Designing a minibinder against a Methanosphaera DUF4325 protein

The target is a DUF4325 domain-containing protein from Methanosphaera, and the sequence used here may represent one domain of it.

Target sequence: MIIKLYDEYKSSLNSVNMARDLFKQINNSSELEVILDFENVEFITLSFTQEYMTLKHDTGKRIHEINLNEENKTMLNVIAEKYGEKI

Starting binder, 93 residues: MKITKVIVERDRPITELENIAAFVENTVFLKNLKEGVEDIRVYSIELTQEGPGEYVVEQNVELDGQPVKVTAYVEQDENGKIVITIKEEPLNQ

The site on the target combines loop residues, including Ser11, Ser12 and Glu42 through Thr45, with helical residues, including Leu46, Ser47, Gln50, Glu71, Thr74, Met75 and Val78. The binder faces it mainly with its first helix. All structures here are computer models, and every outcome is predicted from them rather than measured. Each trial alters the running best, initially the starting binder, and is compared with it.

Trial 1 changes arginine 10 to methionine in the binder's first strand, and the design ranks far lower. Arg10 forms a salt bridge with target Glu71, whereas methionine makes no steady contact. Methionine is long and flexible but uncharged, so losing the charge pair probably contributes to the drop.

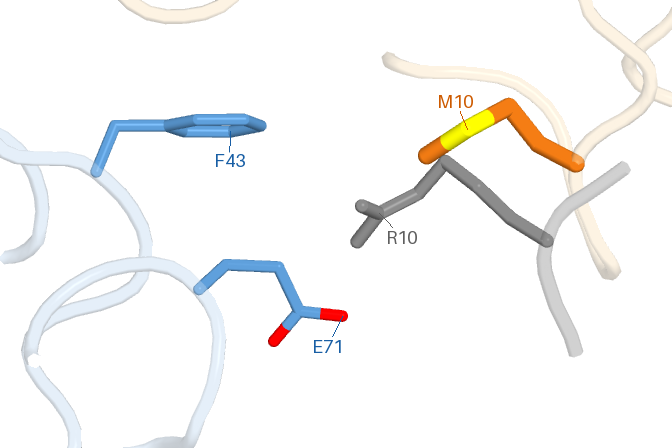
Arginine 10 to methionine near target Phe43 and Glu71, with the old side chain gray, the new one orange and target residues blue. Dashes in these pictures mark polar contacts in a single prediction; the text follows the consensus of the predictions, so the two can differ.

Trial 2, isoleucine 14 to valine, underperforms in silico. Both side chains rest against target Phe43 from a binder loop. Valine is one carbon smaller and may cover less of the aromatic ring.

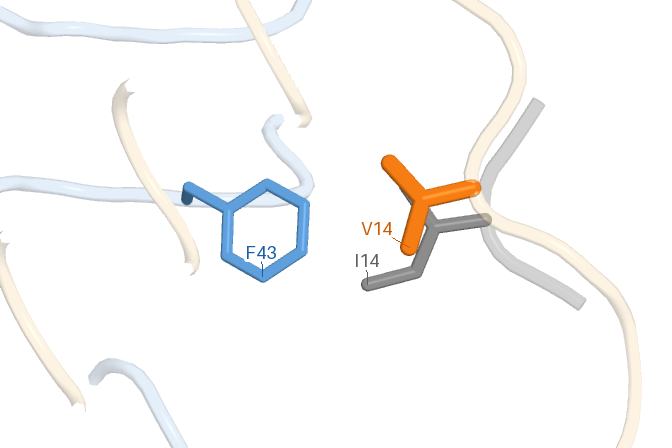
Isoleucine 14 to valine beside target Phe43.

Trial 3 takes isoleucine 14 to alanine, and the modelled interface deteriorates sharply. The model can no longer place the binder with confidence, so there are no new contacts to read. The trend from isoleucine through valine to alanine suggests that this position needs hydrophobic bulk against target Phe43.

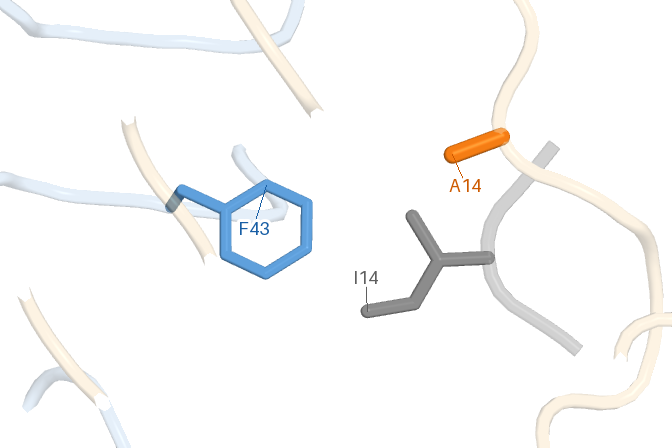
Isoleucine 14 to alanine beside target Phe43.

Trial 4 combines isoleucine 40 to valine, glutamate 50 to lysine and alanine 72 to serine, and the design ranks higher. In the binder's second strand, Val40 keeps isoleucine's packing against target Leu46 and its backbone hydrogen bond to target Gln50. Binder positions 50 and 72, in the second and fourth strands, have no steady target contact before or after. Binder Glu25 also gains contact with target Leu46. No single substitution can take the credit, and all three pass into the new running best.

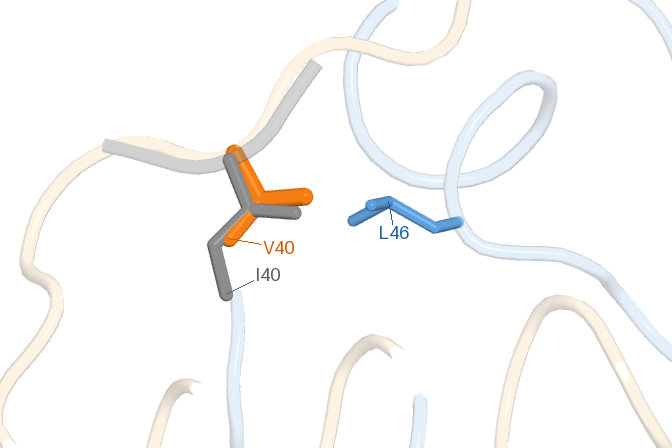
Isoleucine 40 to valine beside target Leu46.

With phenylalanine 29 to valine, trial 5 is expected to be a much weaker binder. From the first helix, Phe29 spans target Leu46, Met75 and Val78, while valine reaches only Leu46. Binder Glu25 and Asn26 also lose contacts with that leucine. New contacts from binder Glu18 to target Asn14 and binder Leu30 to target Met75 do not compensate. This hydrophobic patch appears to need a broad side chain.

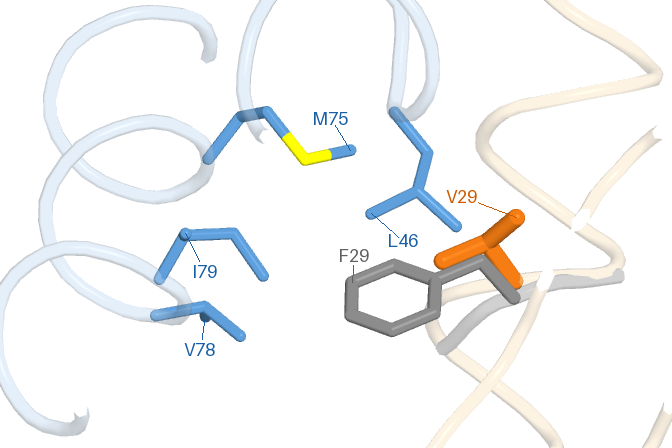
Phenylalanine 29 to valine among target Leu46, Met75, Val78 and Ile79.

Trial 6, lysine 69 to arginine, ranks about level with the running best. This position in the binder's fourth strand has no steady target contact with either residue, and the positive charge is conserved. The substitution is not kept.

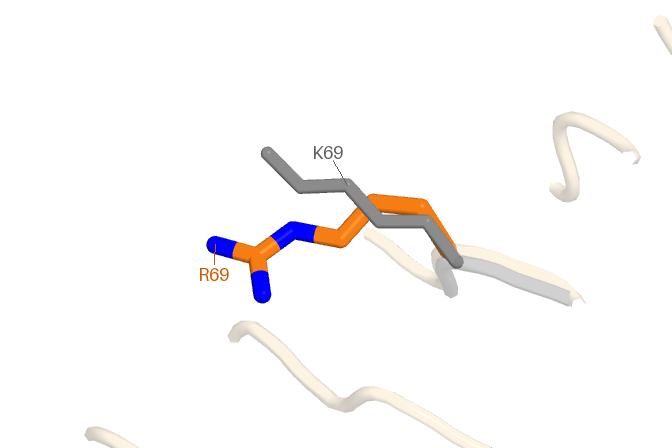
Lysine 69 to arginine, with no target residue close enough to be drawn.

In trial 7, asparagine 92 to proline outperforms the running best in silico. Neither residue makes steady contact with the target from this loop at the binder's C-terminal end, and binder Glu25 loses its contact with target Leu46. Proline restricts backbone motion, but the contacts do not explain the gain. Pro92 is carried forward.

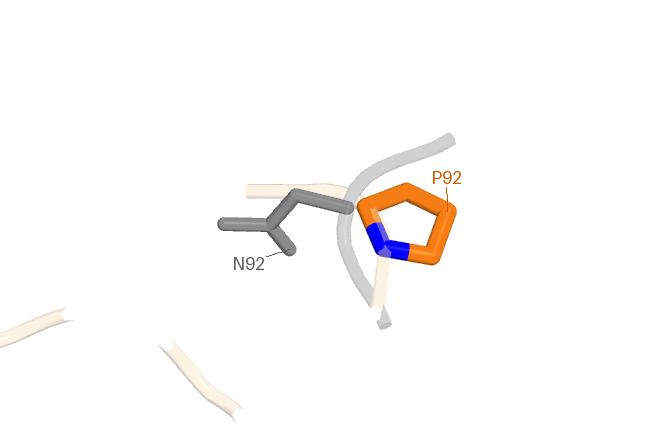
Asparagine 92 to proline, with no target residue close enough to be drawn.

Trial 8 changes glutamate 25 to isoleucine, and the design ranks far lower. Glu25, in the first helix, lies against target Thr45 and hydrogen bonds to both the backbone and side chain of target Ser47. The variant has no reliably modelled binding position. Isoleucine's side chain cannot accept hydrogen bonds, which plausibly leaves those target groups without a partner.

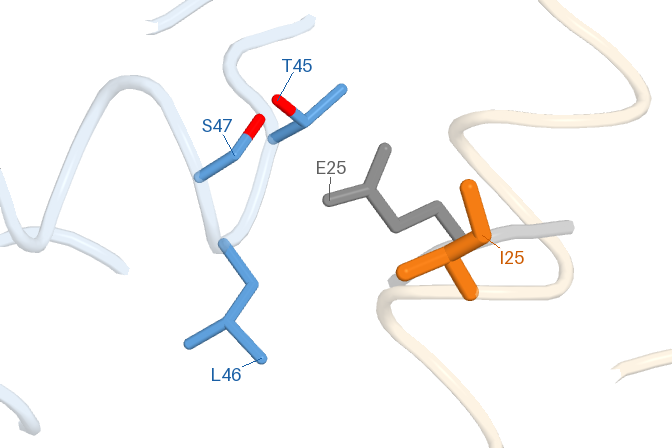
Glutamate 25 to isoleucine near target Thr45, Leu46 and Ser47.

Trial 9 brings together alanine 22 to lysine, glutamate 25 to lysine and arginine 41 to lysine, and it underperforms heavily in silico. Beforehand, Ala22 in the first helix sits against target Phe43, Glu25 bonds to target Ser47, and Arg41 in the second strand grazes target Gln50. Afterwards, the binder's placement is uncertain. Lysine might crowd position 22, and at position 25 it replaces a hydrogen-bond acceptor with a donor, but the trial cannot separate these effects.

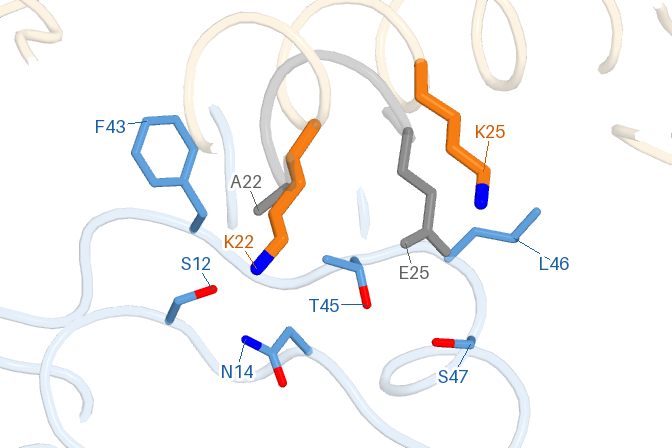
Alanine 22 to lysine and glutamate 25 to lysine, with target residues including Phe43, Thr45 and Ser47.

The modelled interface deteriorates greatly in trial 10, asparagine 26 to glutamate. From the first helix, Asn26 hydrogen bonds to the backbone of target Ile44 and Leu46 and nestles against Thr45 and Met75. With glutamate, the model settles on no dependable arrangement. Asparagine's amide can both donate and accept hydrogen bonds, while charged glutamate is longer and only accepts, so it probably fits this stretch of backbone poorly.

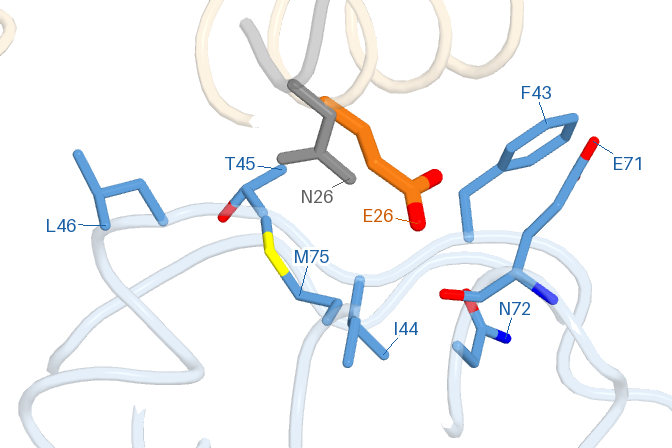
Asparagine 26 to glutamate, with target residues including Ile44, Thr45, Leu46 and Met75.

Trial 11, asparagine 26 to tyrosine, is expected to be a far weaker binder. Tyrosine lies against target Glu71 and Met75 but makes none of asparagine's backbone hydrogen bonds. Binder Glu25 also gives up target Ser47 and bonds to the backbone of target Leu46 instead. Both replacements at position 26 suggest that a compact amide suits it better than a larger side chain.

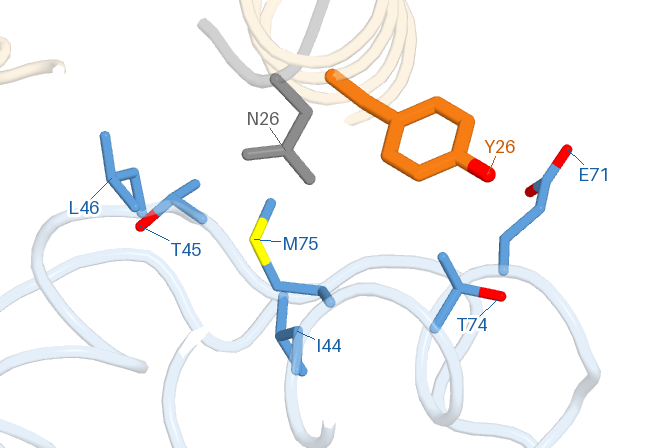
Asparagine 26 to tyrosine, with target residues including Ile44, Leu46, Glu71 and Met75.

Trial 12 changes glutamate 18 to asparagine and leaves the ranking essentially unchanged. Both residues only brush target Ser12 and Asn14 from the first helix, so the negative charge seems dispensable. A backbone hydrogen bond appears between binder Glu38 and target Lys82, without evident benefit. The running best keeps Glu18.

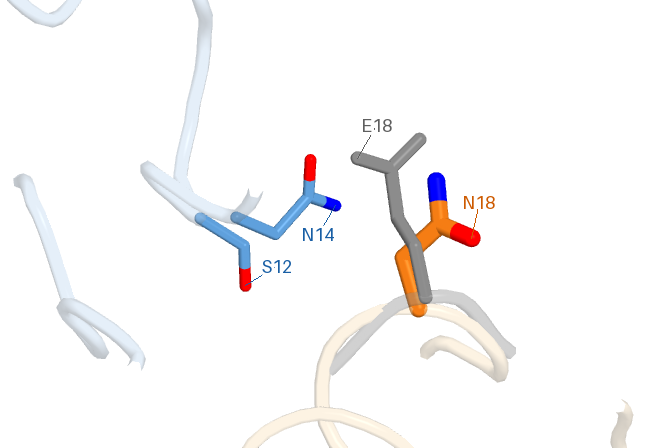
Glutamate 18 to asparagine near target Ser12 and Asn14.

In trial 13, arginine 10 to lysine ranks lower. In the running best, Arg10 both pairs with target Glu71 and leans on target Phe43. Lysine retains the salt bridge but loses the aromatic contact. Together with the methionine result, this suggests that positive charge helps and that arginine's reach and flat guanidinium group add something more.

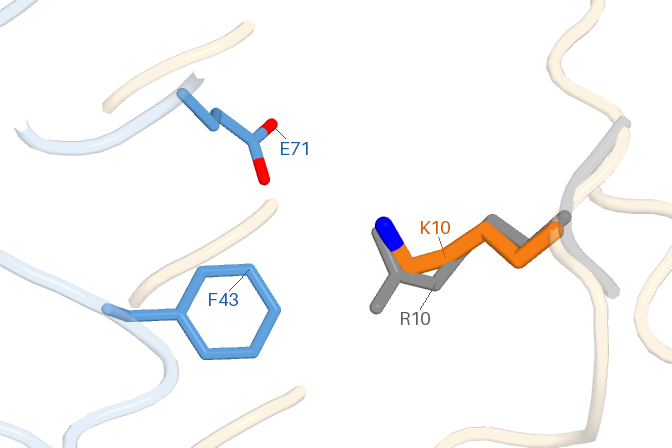
Arginine 10 to lysine near target Phe43 and Glu71.

Trial 14, glutamate 18 to leucine, underperforms in silico. Leucine skims target Ser12 and Asn14 just as glutamate does, so the contacts offer little explanation. Since asparagine is tolerated, this polar edge of the site may simply favor a polar neighbor.

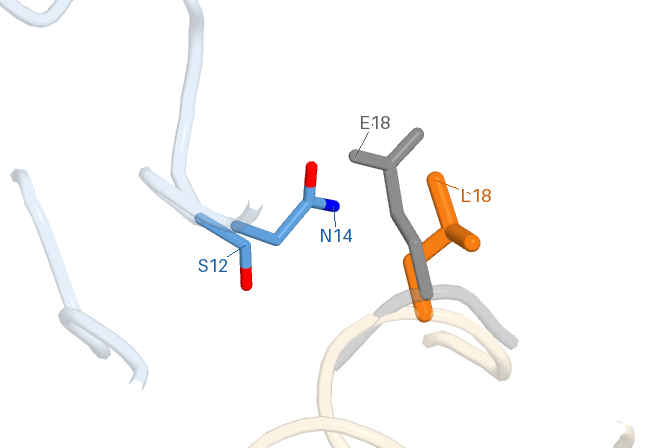
Glutamate 18 to leucine near target Ser12 and Asn14.

Trial 15 changes leucine 30 to tryptophan, and the modelled interface improves. Leu30, in the first helix, makes no steady target contact, whereas tryptophan reaches target Thr74, Met75 and Val78. Its large indole ring probably extends the hydrophobic contact begun by neighboring binder Phe29. Meanwhile, binder Arg10 switches its salt bridge from target Glu71 to Glu42. Trp30 joins the running best.

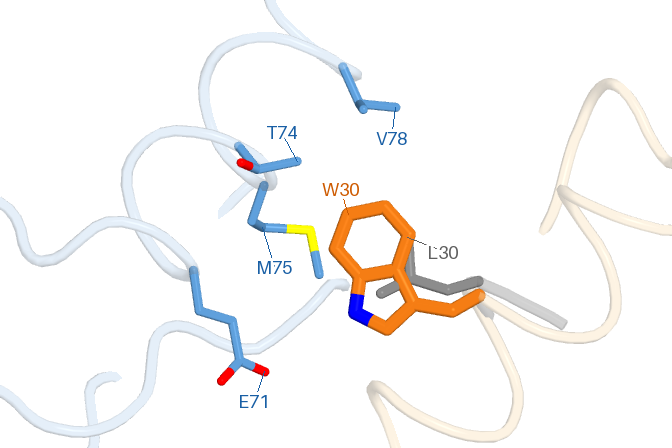
Leucine 30 to tryptophan near target Glu71, Thr74, Met75 and Val78.

With tryptophan 30 to isoleucine, trial 16 ranks far lower. The packing against target Thr74, Met75 and Val78 disappears. Isoleucine, like leucine, is hydrophobic yet makes no steady contact, which points to size and reach as the requirement here.

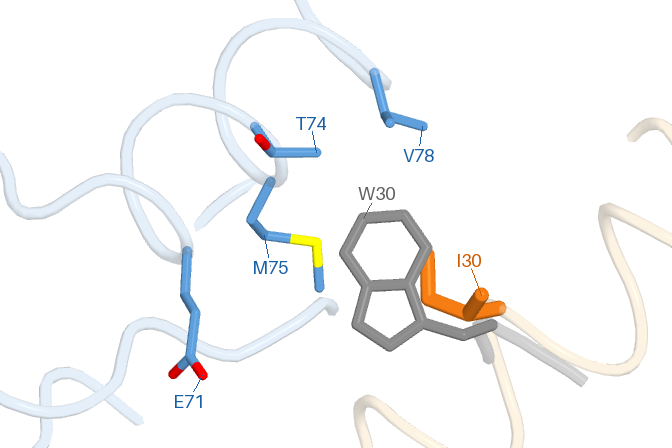
Tryptophan 30 to isoleucine near target Glu71, Thr74, Met75 and Val78.

The best design overall comes from trial 15 and carries Trp30, Val40, Lys50, Ser72 and Pro92. It ranks far higher than the starting binder, and its interface is predicted with confidence.

Final sequence: MKITKVIVERDRPITELENIAAFVENTVFWKNLKEGVEDVRVYSIELTQKGPGEYVVEQNVELDGQPVKVTSYVEQDENGKIVITIKEEPLPQ

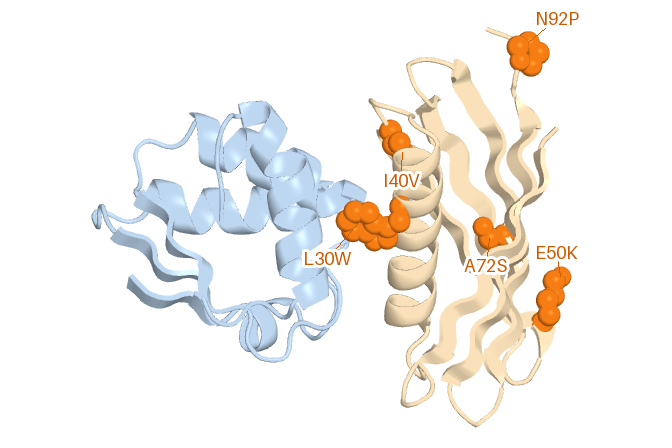
The final complex, with the target pale blue, the binder pale orange and side chains that differ from the start as orange spheres.

For this target, the predictions favor two hydrophobic contact areas with precise hydrogen bonding between them. Target Phe43 is surrounded by binder Ile14, Asn19, Ala22 and Phe23, with isoleucine preferred to smaller residues at position 14. The patch of target Leu46, Thr74, Met75 and Val78 favors large aromatics at binder positions 29 and 30, flanked by Leu33 and Val40. Between these areas, the models favor a compact amide at binder position 26 for the target backbone at Ile44 and Leu46, and an acceptor such as glutamate at position 25 for target Ser47.

At the margins, arginine is preferred at binder position 10, within reach of a target glutamate, and a polar residue at position 18. Binder Glu16 and Asn19 also hydrogen bond to the target's serine loop, although neither is tested by substitution. The predictions argue against shrinking the hydrophobic side chains at binder positions 14, 29 and 30, removing the charge at position 10, or trading the hydrogen bonds at positions 25 and 26 for bulk.